The target is dUTP diphosphatase from Corynebacterium, and the binder is a minibinder of 63 residues.

Target sequence: MEVEGEAAYRPARAHTDDAGWDVRAAEDVHLKPGERALVSTGIKLGIPTGYCALALPRSGTAHKLGVTLNNAPGLIDAGYQGTVYVNLINHGDKAIVLHQGDRVAQLLIQPVTLTRMMPVDALTGTTQRGTGGHGSSGVN

Starting binder sequence: GEVTRTGSAKDFDITPDTALVVSIRDKDGDIVDVAEFDDDSDEFDTFTADDDDYVRVYLVKLR

Backbone model:
């Protein structure tokens, strides 16, 4: 997968078998308690067809500071060629300054099934599950 | 080991429109603790850092 941007912002894994690729802030950001900001990562991704990228919070950042993503997971579709942004929110009780170059989120590269939605008036066929969803017992 | 570091709003040029944000960072650069001081802060605040941690201080605009 292609990545465009300065080497300093290149996504990286802390360990070779980690699922997430750390991304960094390309700008300083000041987050008051409850405040959110759309923060540039300074990179663009060449996400191939059949994949997406999910933007996820870093567990340490969320646990220690209360900083997470306002829309988690953030979905980045194949064919998006713009700068990758992360929508950070401060749920903590203290103001936070994230410095340019700080790791602020991680990306999970996810295979996706590309199917079509077929509108119907009613589902065809019957399955063992049928309409007996959660909370149904001994009916039908 | 524990390392105590202190700061005061009087040591910085803090105005009603600004605040001081202090970050304690680990050796990997991740923030592990924070403190904020405004122009109403008149005492030293103490924050504890491990031997390999370091402190960054930011003067930020409130408005």
């Amino acid at each position: 997968m292609e990545v465009e941007g300065e080497a300093a912002y290149r996504p990286a894994r802390a360990h070779t078998d980690d699922a997430g690729w750390d991304v960094r802030a390309a700008e300083d950001v000041h987050l008051k308690p409850g405040e959110r900001a759309l923060v540039s990562t300074g990179i663009k991704l060449g996400i191939p067809t059949g994949y997406c990228a999910l933007a996820l919070p870093r567990s340490g950042t969320a646990h220690k500071l209360g900083v997470t993503l306002n829309n988690a997971p953030g979905l980045i579709d194949a064919g998006y060629q713009g700068t990758v942004y992360v929508n950070l929110i401060n749920h903590g009780d203290k103001a936070i300054v994230l410095h340019q170059g700080d790791r602020v989120a991680q990306l999970l590269i996810q295979p996706v099934t590309l199917t079509r939605m077929m509108p119907v008036d009613a589902l065809t066929g019957t399955t063992q599950r049928g309409t007996g969803g959660h909370g149904s017992s001994g009916v039908n | 080991g524990e390392v105590t570091r202190t700061g005061s709003a009087k040591d910085f040029d803090i105005t009603p429109d600004t605040a001081l944000v202090v970050s304690i960072r680990d050796k990997d650069g991740d923030i592990v603790d924070v403190a904020e001081f405004d122009d109403d802060s008149d005492e030293f605040d103490t924050f504890t850092a491990d031997d390999d941690d370091y402190v960054r201080v930011y003067l930020v605009k409130l408005r």

Every structure and every binding outcome below is computed, with a model judging predicted interfaces, and nothing here has been measured.

## Round 1: position 53

Real talk, is aspartate 53 to tyrosine bad news for binding? The starting design is the first parent, meaning the best design so far. Its Asp53 sits in a loop and makes no lasting contact with the target.

Prediction: no, good news, with binding expected to rise by a large margin. The swap becomes part of the parent. Tyr53 has no steady target contact either, so the interface doesn't explain the gain. An effect on the binder's own fold is possible, but that is a guess.

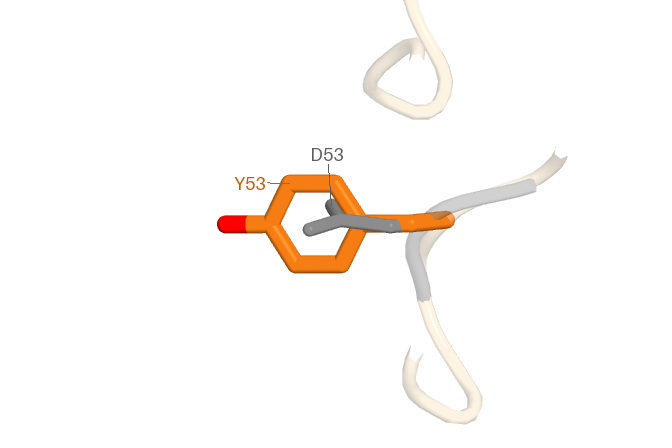
Aspartate 53 to tyrosine, with the old side chain gray, the new one orange and the target's residues blue, though none lies close enough to be drawn. Each close-up shows one of several predicted models, with close polar atoms joined by dashes; some don't hold up in repeat predictions, and the text doesn't count them.

## Round 2: positions 30, 31, 36 and 60

Would aspartate 30 to valine, isoleucine 31 to leucine, glutamate 36 to lysine and valine 60 to glutamate, made together, help or hurt the interaction with the target? In the parent, loop residue Asp30 forms salt bridges with the target's Arg58 and Arg103, and its neighbor Ile31 packs against Leu65. On the strands, Glu36 grazes Ala95 and Val60 packs on His30.

Prediction: hurt, and badly. The parent stays. The model finds no trustworthy placement for this variant, so its new contacts can't be read. One likely factor is that valine 30 has no charge to offer the two arginines, but four swaps came together and none can be singled out.

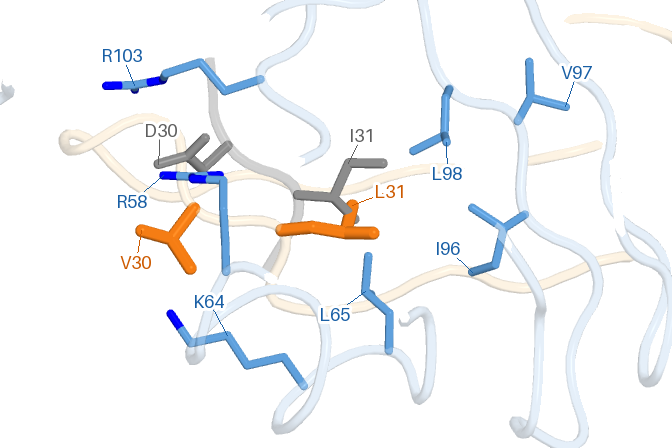
Isoleucine 31 to leucine and aspartate 30 to valine, laid onto the earlier design's pose, near target residues Arg58, Leu65 and Arg103.

## Round 3: positions 25 and 31

Does pairing arginine 25 to alanine with isoleucine 31 to tyrosine render the binder less effective at binding the target? Arg25, on a strand, has a salt bridge to the target's Asp102, and its side chain hydrogen-bonds to the backbone of Val97. Ile31 packs on Leu65.

Prediction: yes, far less effective, so the parent is unchanged. Again the modelled pose is too uncertain to give contacts. Alanine is small and uncharged, so it probably can't replace arginine's pairing with Asp102. The tyrosine may share the blame.

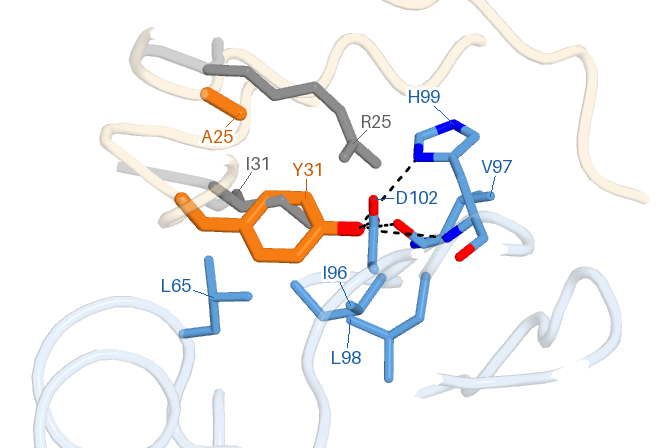
Isoleucine 31 to tyrosine and arginine 25 to alanine, with target residues including Leu65, Val97 and Asp102.

## Round 4: position 58

Evaluate tyrosine 58 to arginine: better binder, worse binder, or equivalent? Tyr58 is on the last strand, where it packs on the target's Val97 and His99 and hydrogen-bonds to His99.

Prediction: worse binder, by a wide margin, and the parent holds. Arg58 turns to the target's Asp28, packing on it and forming a salt bridge. Contact with Val97 and His99 is gone, and binder Arg25 loses its hydrogen bond to the Val97 backbone, while Val32 now packs on Lys64. This swap was made alone, so the drop belongs to it. The new charge pair probably doesn't repay the contacts given up.

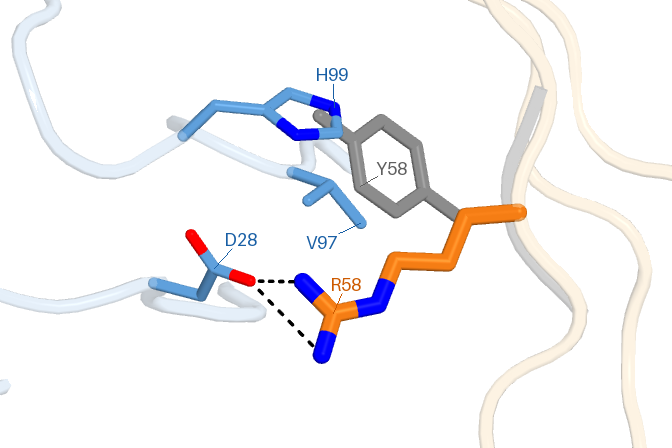
Tyrosine 58 to arginine, with target residues Asp28, Val97 and His99.

## Round 5: positions 28, 36, 62 and 63

Does the variant with aspartate 28 to methionine, glutamate 36 to lysine, leucine 62 to proline and arginine 63 to leucine bind the target less well than the parent? Loop residues Asp28 and Leu62 hydrogen-bond through their backbones to the target's Arg103 and Lys32. Glu36 only skims Ala95, and Arg63 has no firm contact.

Prediction: yes, much less well. The parent carries on. No dependable pose emerges, so the cause stays open. One candidate is lysine 36, which puts a positive charge close to the target's own Lys94.

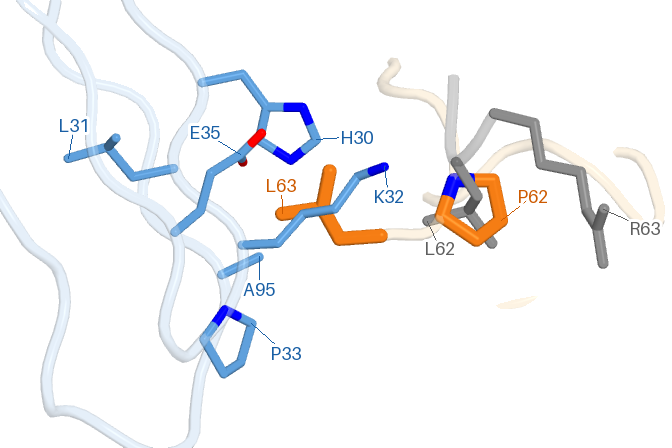
Arginine 63 to leucine and leucine 62 to proline, laid onto the earlier design's pose, near target residues His30, Lys32 and Ala95.

## Round 6: positions 44, 45, 58 and 62

Quick q: does combining phenylalanine 44 to asparagine, aspartate 45 to valine, tyrosine 58 to aspartate and leucine 62 to isoleucine make the binder bind the target better? Phe44 and Asp45 lie in a loop away from the target. Tyr58 packs on Val97 and His99 and hydrogen-bonds to His99, and Leu62 has its backbone hydrogen bond to Lys32.

Prediction: no, it binds worse, though the fall is not among the largest. The parent stays. Asp58 still packs on Val97 and hydrogen-bonds to His99, but Ile62 only grazes Lys32. Elsewhere, Val32 gains packing on Lys64 and Arg25 loses its bond to the Val97 backbone. These mixed changes don't point to one culprit.

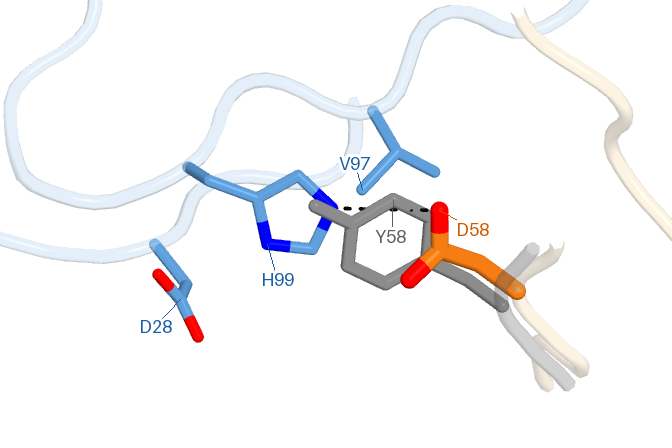
Tyrosine 58 to aspartate, with target residues Asp28, Val97 and His99.

## Round 7: positions 1, 28, 58 and 60

Real talk, is the set of glycine 1 to histidine, aspartate 28 to tryptophan, tyrosine 58 to leucine and valine 60 to leucine bad news for binding? Gly1 lightly touches His99, and Asp28 holds Arg103 through its backbone. Tyr58 packs on Val97 and His99 with a hydrogen bond to His99, and Val60 packs on His30.

Prediction: yes, binding suffers heavily, and the parent is kept. The model can't place the variant with confidence. Leucine 58 can't hydrogen-bond to His99 through its side chain, which may be part of the loss.

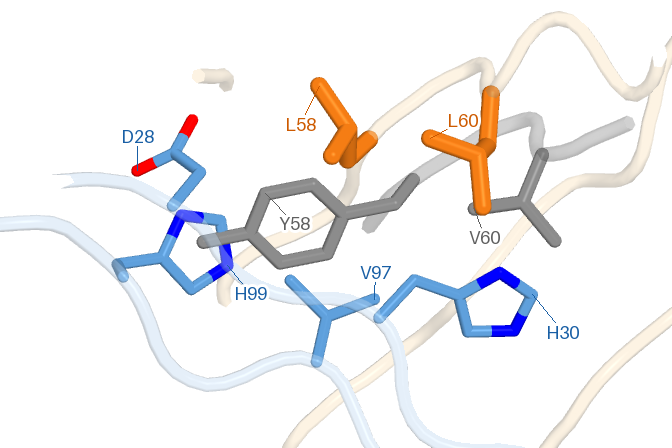
Tyrosine 58 to leucine and valine 60 to leucine, with target residues including His30, Val97 and His99.

## Round 8: positions 25, 36, 56 and 58

Would arginine 25 to glutamine, glutamate 36 to aspartate, arginine 56 to tyrosine and tyrosine 58 to alanine help or hurt the interaction with the target? Arg25 pairs with Asp102 and bonds to the Val97 backbone, while Glu36 brushes Ala95. Arg56 and Tyr58 both pack on and hydrogen-bond to His99, and Tyr58 also packs on Val97.

Prediction: hurt, by a large margin. The parent doesn't change, and the variant's contacts can't be modelled reliably. Glutamine is neutral, so it likely loses the charge attraction to Asp102, though the other three swaps may matter as much.

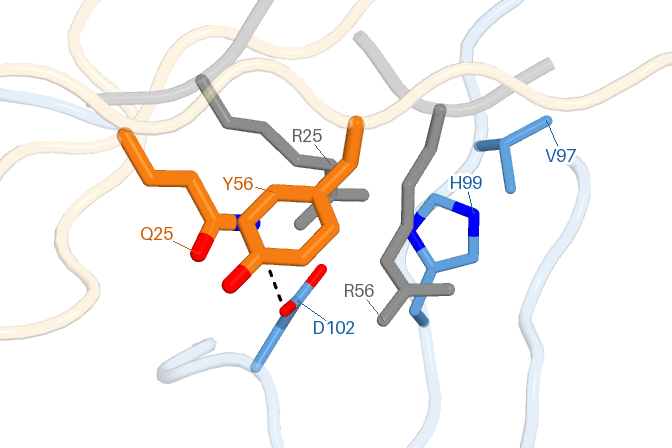
Arginine 25 to glutamine and arginine 56 to tyrosine, with target residues Val97, His99 and Asp102.

## Round 9: positions 8, 19, 58 and 63

Does the group of serine 8 to asparagine, alanine 19 to glutamine, tyrosine 58 to aspartate and arginine 63 to asparagine render the binder less effective at binding the target? Ser8, Ala19 and Arg63 have no steady target contact, while Tyr58 packs on Val97 and His99 and hydrogen-bonds to His99.

Prediction: no, more effective, by a clear step. All four swaps join the parent. Asp58 keeps its packing on Val97 and its hydrogen bond to His99. Gln19 and Asn63 lightly touch Ala95 and Lys32, Val32 packs on Lys64, and Glu36 packs on Lys94. Val34 loses Ile96, and Arg56 loses its hydrogen bond to His99. Removing arginine 63's positive charge near Lys32 may help. Round 6 also had aspartate 58 and fell, so its companions matter.

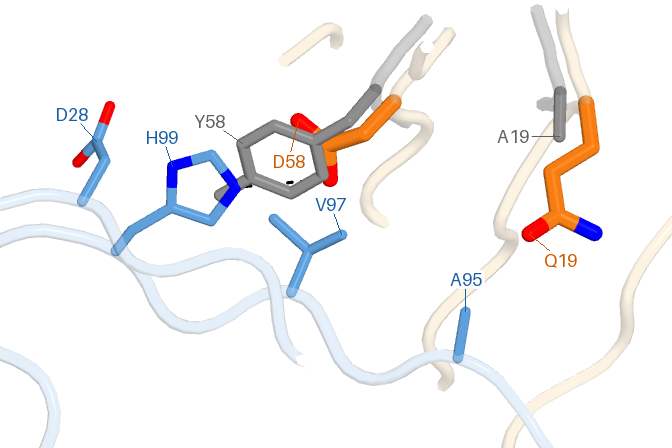
Tyrosine 58 to aspartate and alanine 19 to glutamine, with target residues including Ala95, Val97 and His99.

## Round 10: positions 55 and 56

Evaluate valine 55 to leucine with arginine 56 to threonine: better binder, worse binder, or equivalent? Both residues are on the last strand. Val55 doesn't reach the target, and Arg56 packs on His99.

Prediction: better binder, again by a clear step, and the pair is carried forward. Thr56 still packs on His99, and binder Asp33 now forms a salt bridge with Lys94. Threonine may suit this spot because it keeps the contact without arginine's charge, but leucine 55 could also contribute.

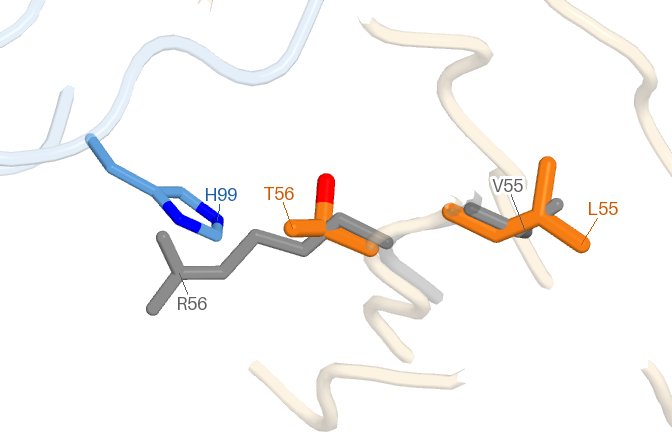
Arginine 56 to threonine and valine 55 to leucine, with target residue His99.

## Round 11: positions 24 and 61

Does the variant with isoleucine 24 to valine and lysine 61 to proline bind the target less well than the parent? Ile24 has no target contact, and Lys61, near the end of the last strand, lightly touches His30 and Lys32.

Prediction: no, just about as well. The parent stays as it was. Pro61 makes the same light touches, and Val24 still makes none. The Asp33 salt bridge to Lys94 disappears, which suggests that this bridge is not decisive here.

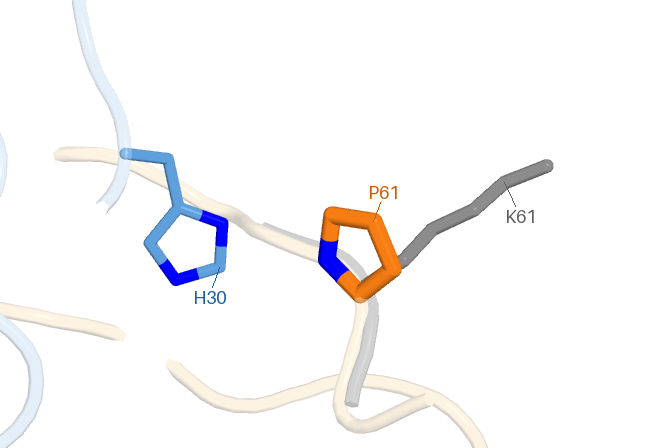
Lysine 61 to proline, with target residue His30.

## Round 12: positions 11, 23, 34 and 56

Quick q: does combining aspartate 11 to glycine, serine 23 to alanine, valine 34 to threonine and threonine 56 to leucine make the binder bind the target better? Asp11 is in a loop off the interface, and Ser23 skims Val97. Val34 packs on Lys94 and hydrogen-bonds to it through its backbone. Thr56 packs on His99.

Prediction: no, it binds far worse, and the parent remains. Yet Thr34 keeps the backbone bond, adds a side-chain bond to the Ala95 backbone and packs on Ile96 instead of Lys94. Leu56 still packs on His99, and Glu36 packs on Ala95. Only Ala23's light touch is lost outright. These contacts don't account for so large a drop.

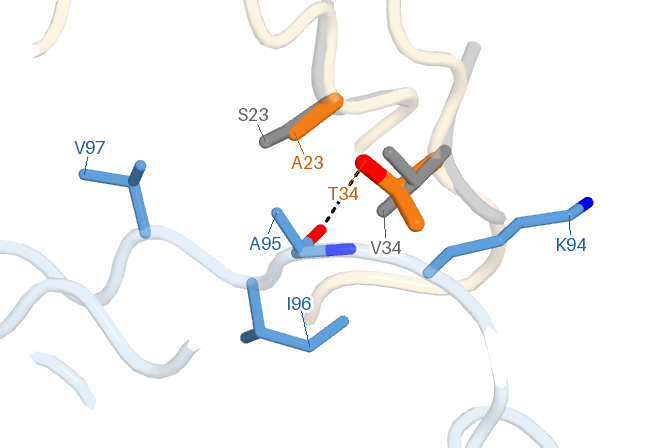
Valine 34 to threonine and serine 23 to alanine, with target residues Lys94, Ala95, Ile96 and Val97.

## Round 13: positions 21, 25, 28 and 62

Real talk, is the set of valine 21 to glutamine, arginine 25 to lysine, aspartate 28 to isoleucine and leucine 62 to lysine bad news for binding? Val21 packs on Ala95 and Val97, Arg25 pairs with Asp102, Asp28 holds Arg103 by its backbone, and Leu62 lightly touches Lys32.

Prediction: yes, binding suffers badly, so the parent is retained. The old contacts at all four positions survive, and Lys25 even adds a hydrogen bond to His99. Val34 gains Ile96, while Asp33 loses its salt bridge. A likely cost is polar glutamine set against the greasy Ala95 and Val97, but the set doesn't isolate it.

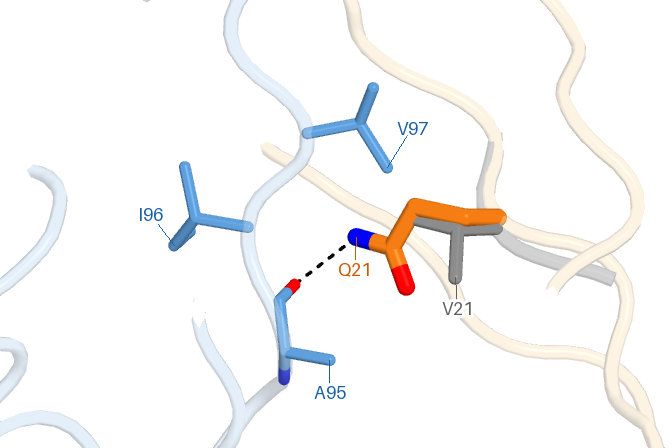
Valine 21 to glutamine, with target residues Ala95, Ile96 and Val97.

## Round 14: positions 25 and 34

Would arginine 25 to histidine plus valine 34 to tyrosine help or hurt the interaction with the target? Arg25 has its salt bridge with Asp102, and Val34 packs on Lys94 and bonds to it by its backbone.

Prediction: hurt, by a wide margin. The parent stands. Tyr34 gains plenty, packing on Leu65, Lys94, Ala95 and Ile96 and adding side-chain bonds to the backbones of Leu65 and Lys94. Gln19 bonds to His30, and Val21 reaches Ile96. But His25 barely meets Asp102, and Asp33 lets go of Lys94. The weakened charge pairing at Asp102 probably outweighs the added contact.

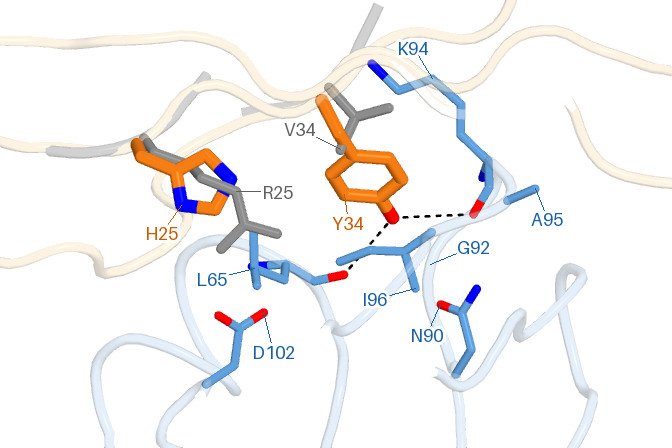
Valine 34 to tyrosine and arginine 25 to histidine, with target residues including Leu65, Lys94 and Asp102.

## Round 15: positions 21 and 34

Does pairing valine 21 to isoleucine with valine 34 to threonine render the binder less effective at binding the target? Val21 packs on Ala95 and Val97, and Val34 packs on Lys94 beside its backbone bond.

Prediction: yes, less effective, by a plain margin, and the parent is kept. Ile21 packs as valine did. Thr34 keeps the backbone bond but loses its packing on Lys94, perhaps because threonine is less greasy than valine.

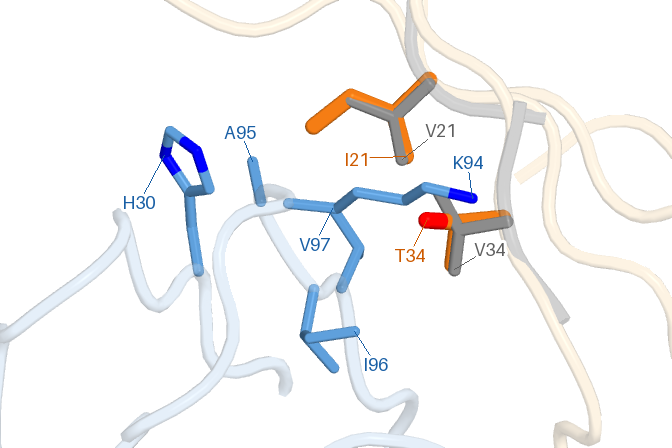
Valine 34 to threonine and valine 21 to isoleucine, with target residues including Lys94, Ala95 and Val97.

## Round 16: position 11

Evaluate aspartate 11 to lysine: better binder, worse binder, or equivalent? Asp11 lies in a loop with no steady target contact.

Prediction: worse binder, by a large margin, and the parent is unchanged. Lys11 doesn't touch the target either, though Val21 stops packing on Ala95. The swap was made alone, so the loss is its own, but that one lost contact hardly explains its size.

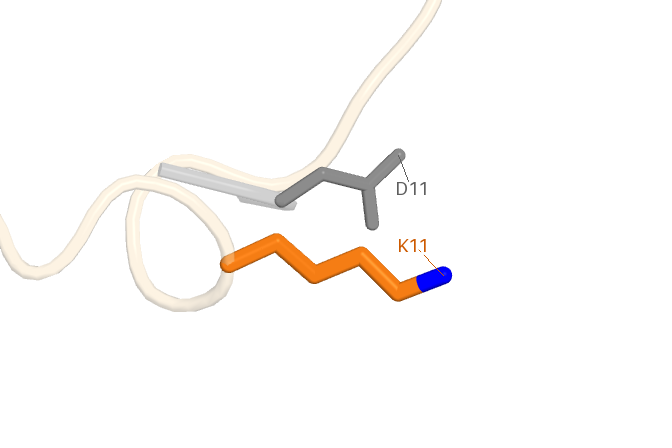
Aspartate 11 to lysine, with no target residue close enough to be drawn.

## Round 17: positions 28, 58, 61 and 62

Does the variant with aspartate 28 to proline, aspartate 58 to proline, lysine 61 to tryptophan and leucine 62 to isoleucine bind the target less well than the parent? Asp28 bonds to Arg103 through its backbone. Asp58 packs on Val97 and His99 and hydrogen-bonds to His99. Lys61 and Leu62 make only light touches around Lys32.

Prediction: yes, far less well, and the parent stays in place. No pose can be trusted. Proline 58 has no polar side chain to bond with His99, which is one plausible cause among four swaps.

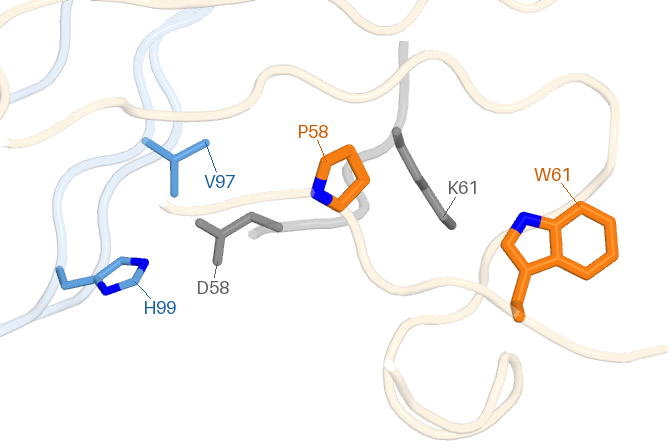
Aspartate 58 to proline and lysine 61 to tryptophan, laid onto the earlier design's pose, near target residues Val97 and His99.

## Round 18: positions 32 and 61

Quick q: does joining valine 32 to glutamine with lysine 61 to isoleucine make the binder bind the target better? Val32 packs on the target's Lys64, and Lys61 brushes His30 and Lys32.

Prediction: no, it binds much worse, and the parent is kept. Gln32 still packs on Lys64 and adds a hydrogen bond to it, while Ile61 repeats the old light touches. Nothing in the contacts explains the fall.

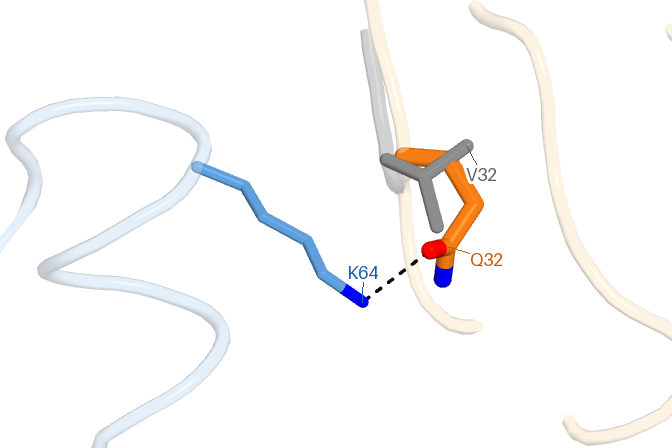
Valine 32 to glutamine, with target residue Lys64.

## The best design overall

The best design is the one reached in round 10. It differs from the start by seven swaps, from rounds 1, 9 and 10, and is predicted to bind far better than the start.

Final binder sequence: GEVTRTGNAKDFDITPDTQLVVSIRDKDGDIVDVAEFDDDSDEFDTFTADDDYYLTVDLVKLN

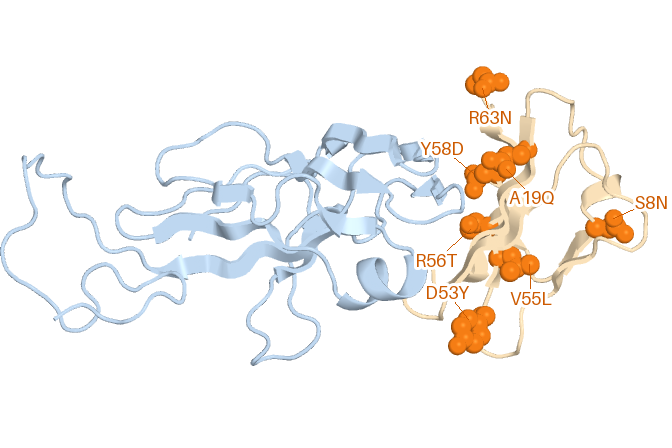
The whole final complex, with the target pale blue, the binder pale orange and the side chains that differ from the start shown as orange spheres.

## What this target wants from a binder

The predictions favor small greasy side chains along the central strands: valine at 21 against Ala95 and Val97, at 32 against Lys64, and at 34 against Lys94. Valine 60 on His30 and isoleucine 31 on Leu65 fit the same pattern. Every replacement tried at these positions sits in a losing set, though never alone.

They also favor charges that complement the target. Arginine 25 faces Asp102, and alanine, glutamine, histidine and lysine there all came in losing sets, even though lysine kept the salt bridge. Aspartate 30 faces Arg58 and Arg103, and acids at 33 and 36 lie by Lys94. Lysine at 36 appears in two losing sets.

Near His99, threonine 56 and aspartate 58 belong to the best design, but aspartate 58 also appears in a losing set. Arginine 58 is the one clear warning there, since it was tried alone. At 28, where the backbone holds Arg103, all four replacements came in losing sets. Position 61 looks more forgiving of proline.

Finally, look beyond the interface. Tyrosine 53 alone brings a large predicted gain and lysine 11 alone a large predicted loss, and neither touches the target. Extra contacts are no guarantee either, as tyrosine 34 and glutamine 32 show. The predictions favor keeping the contacts that work and changing few positions at a time, so that each result can be traced to its cause.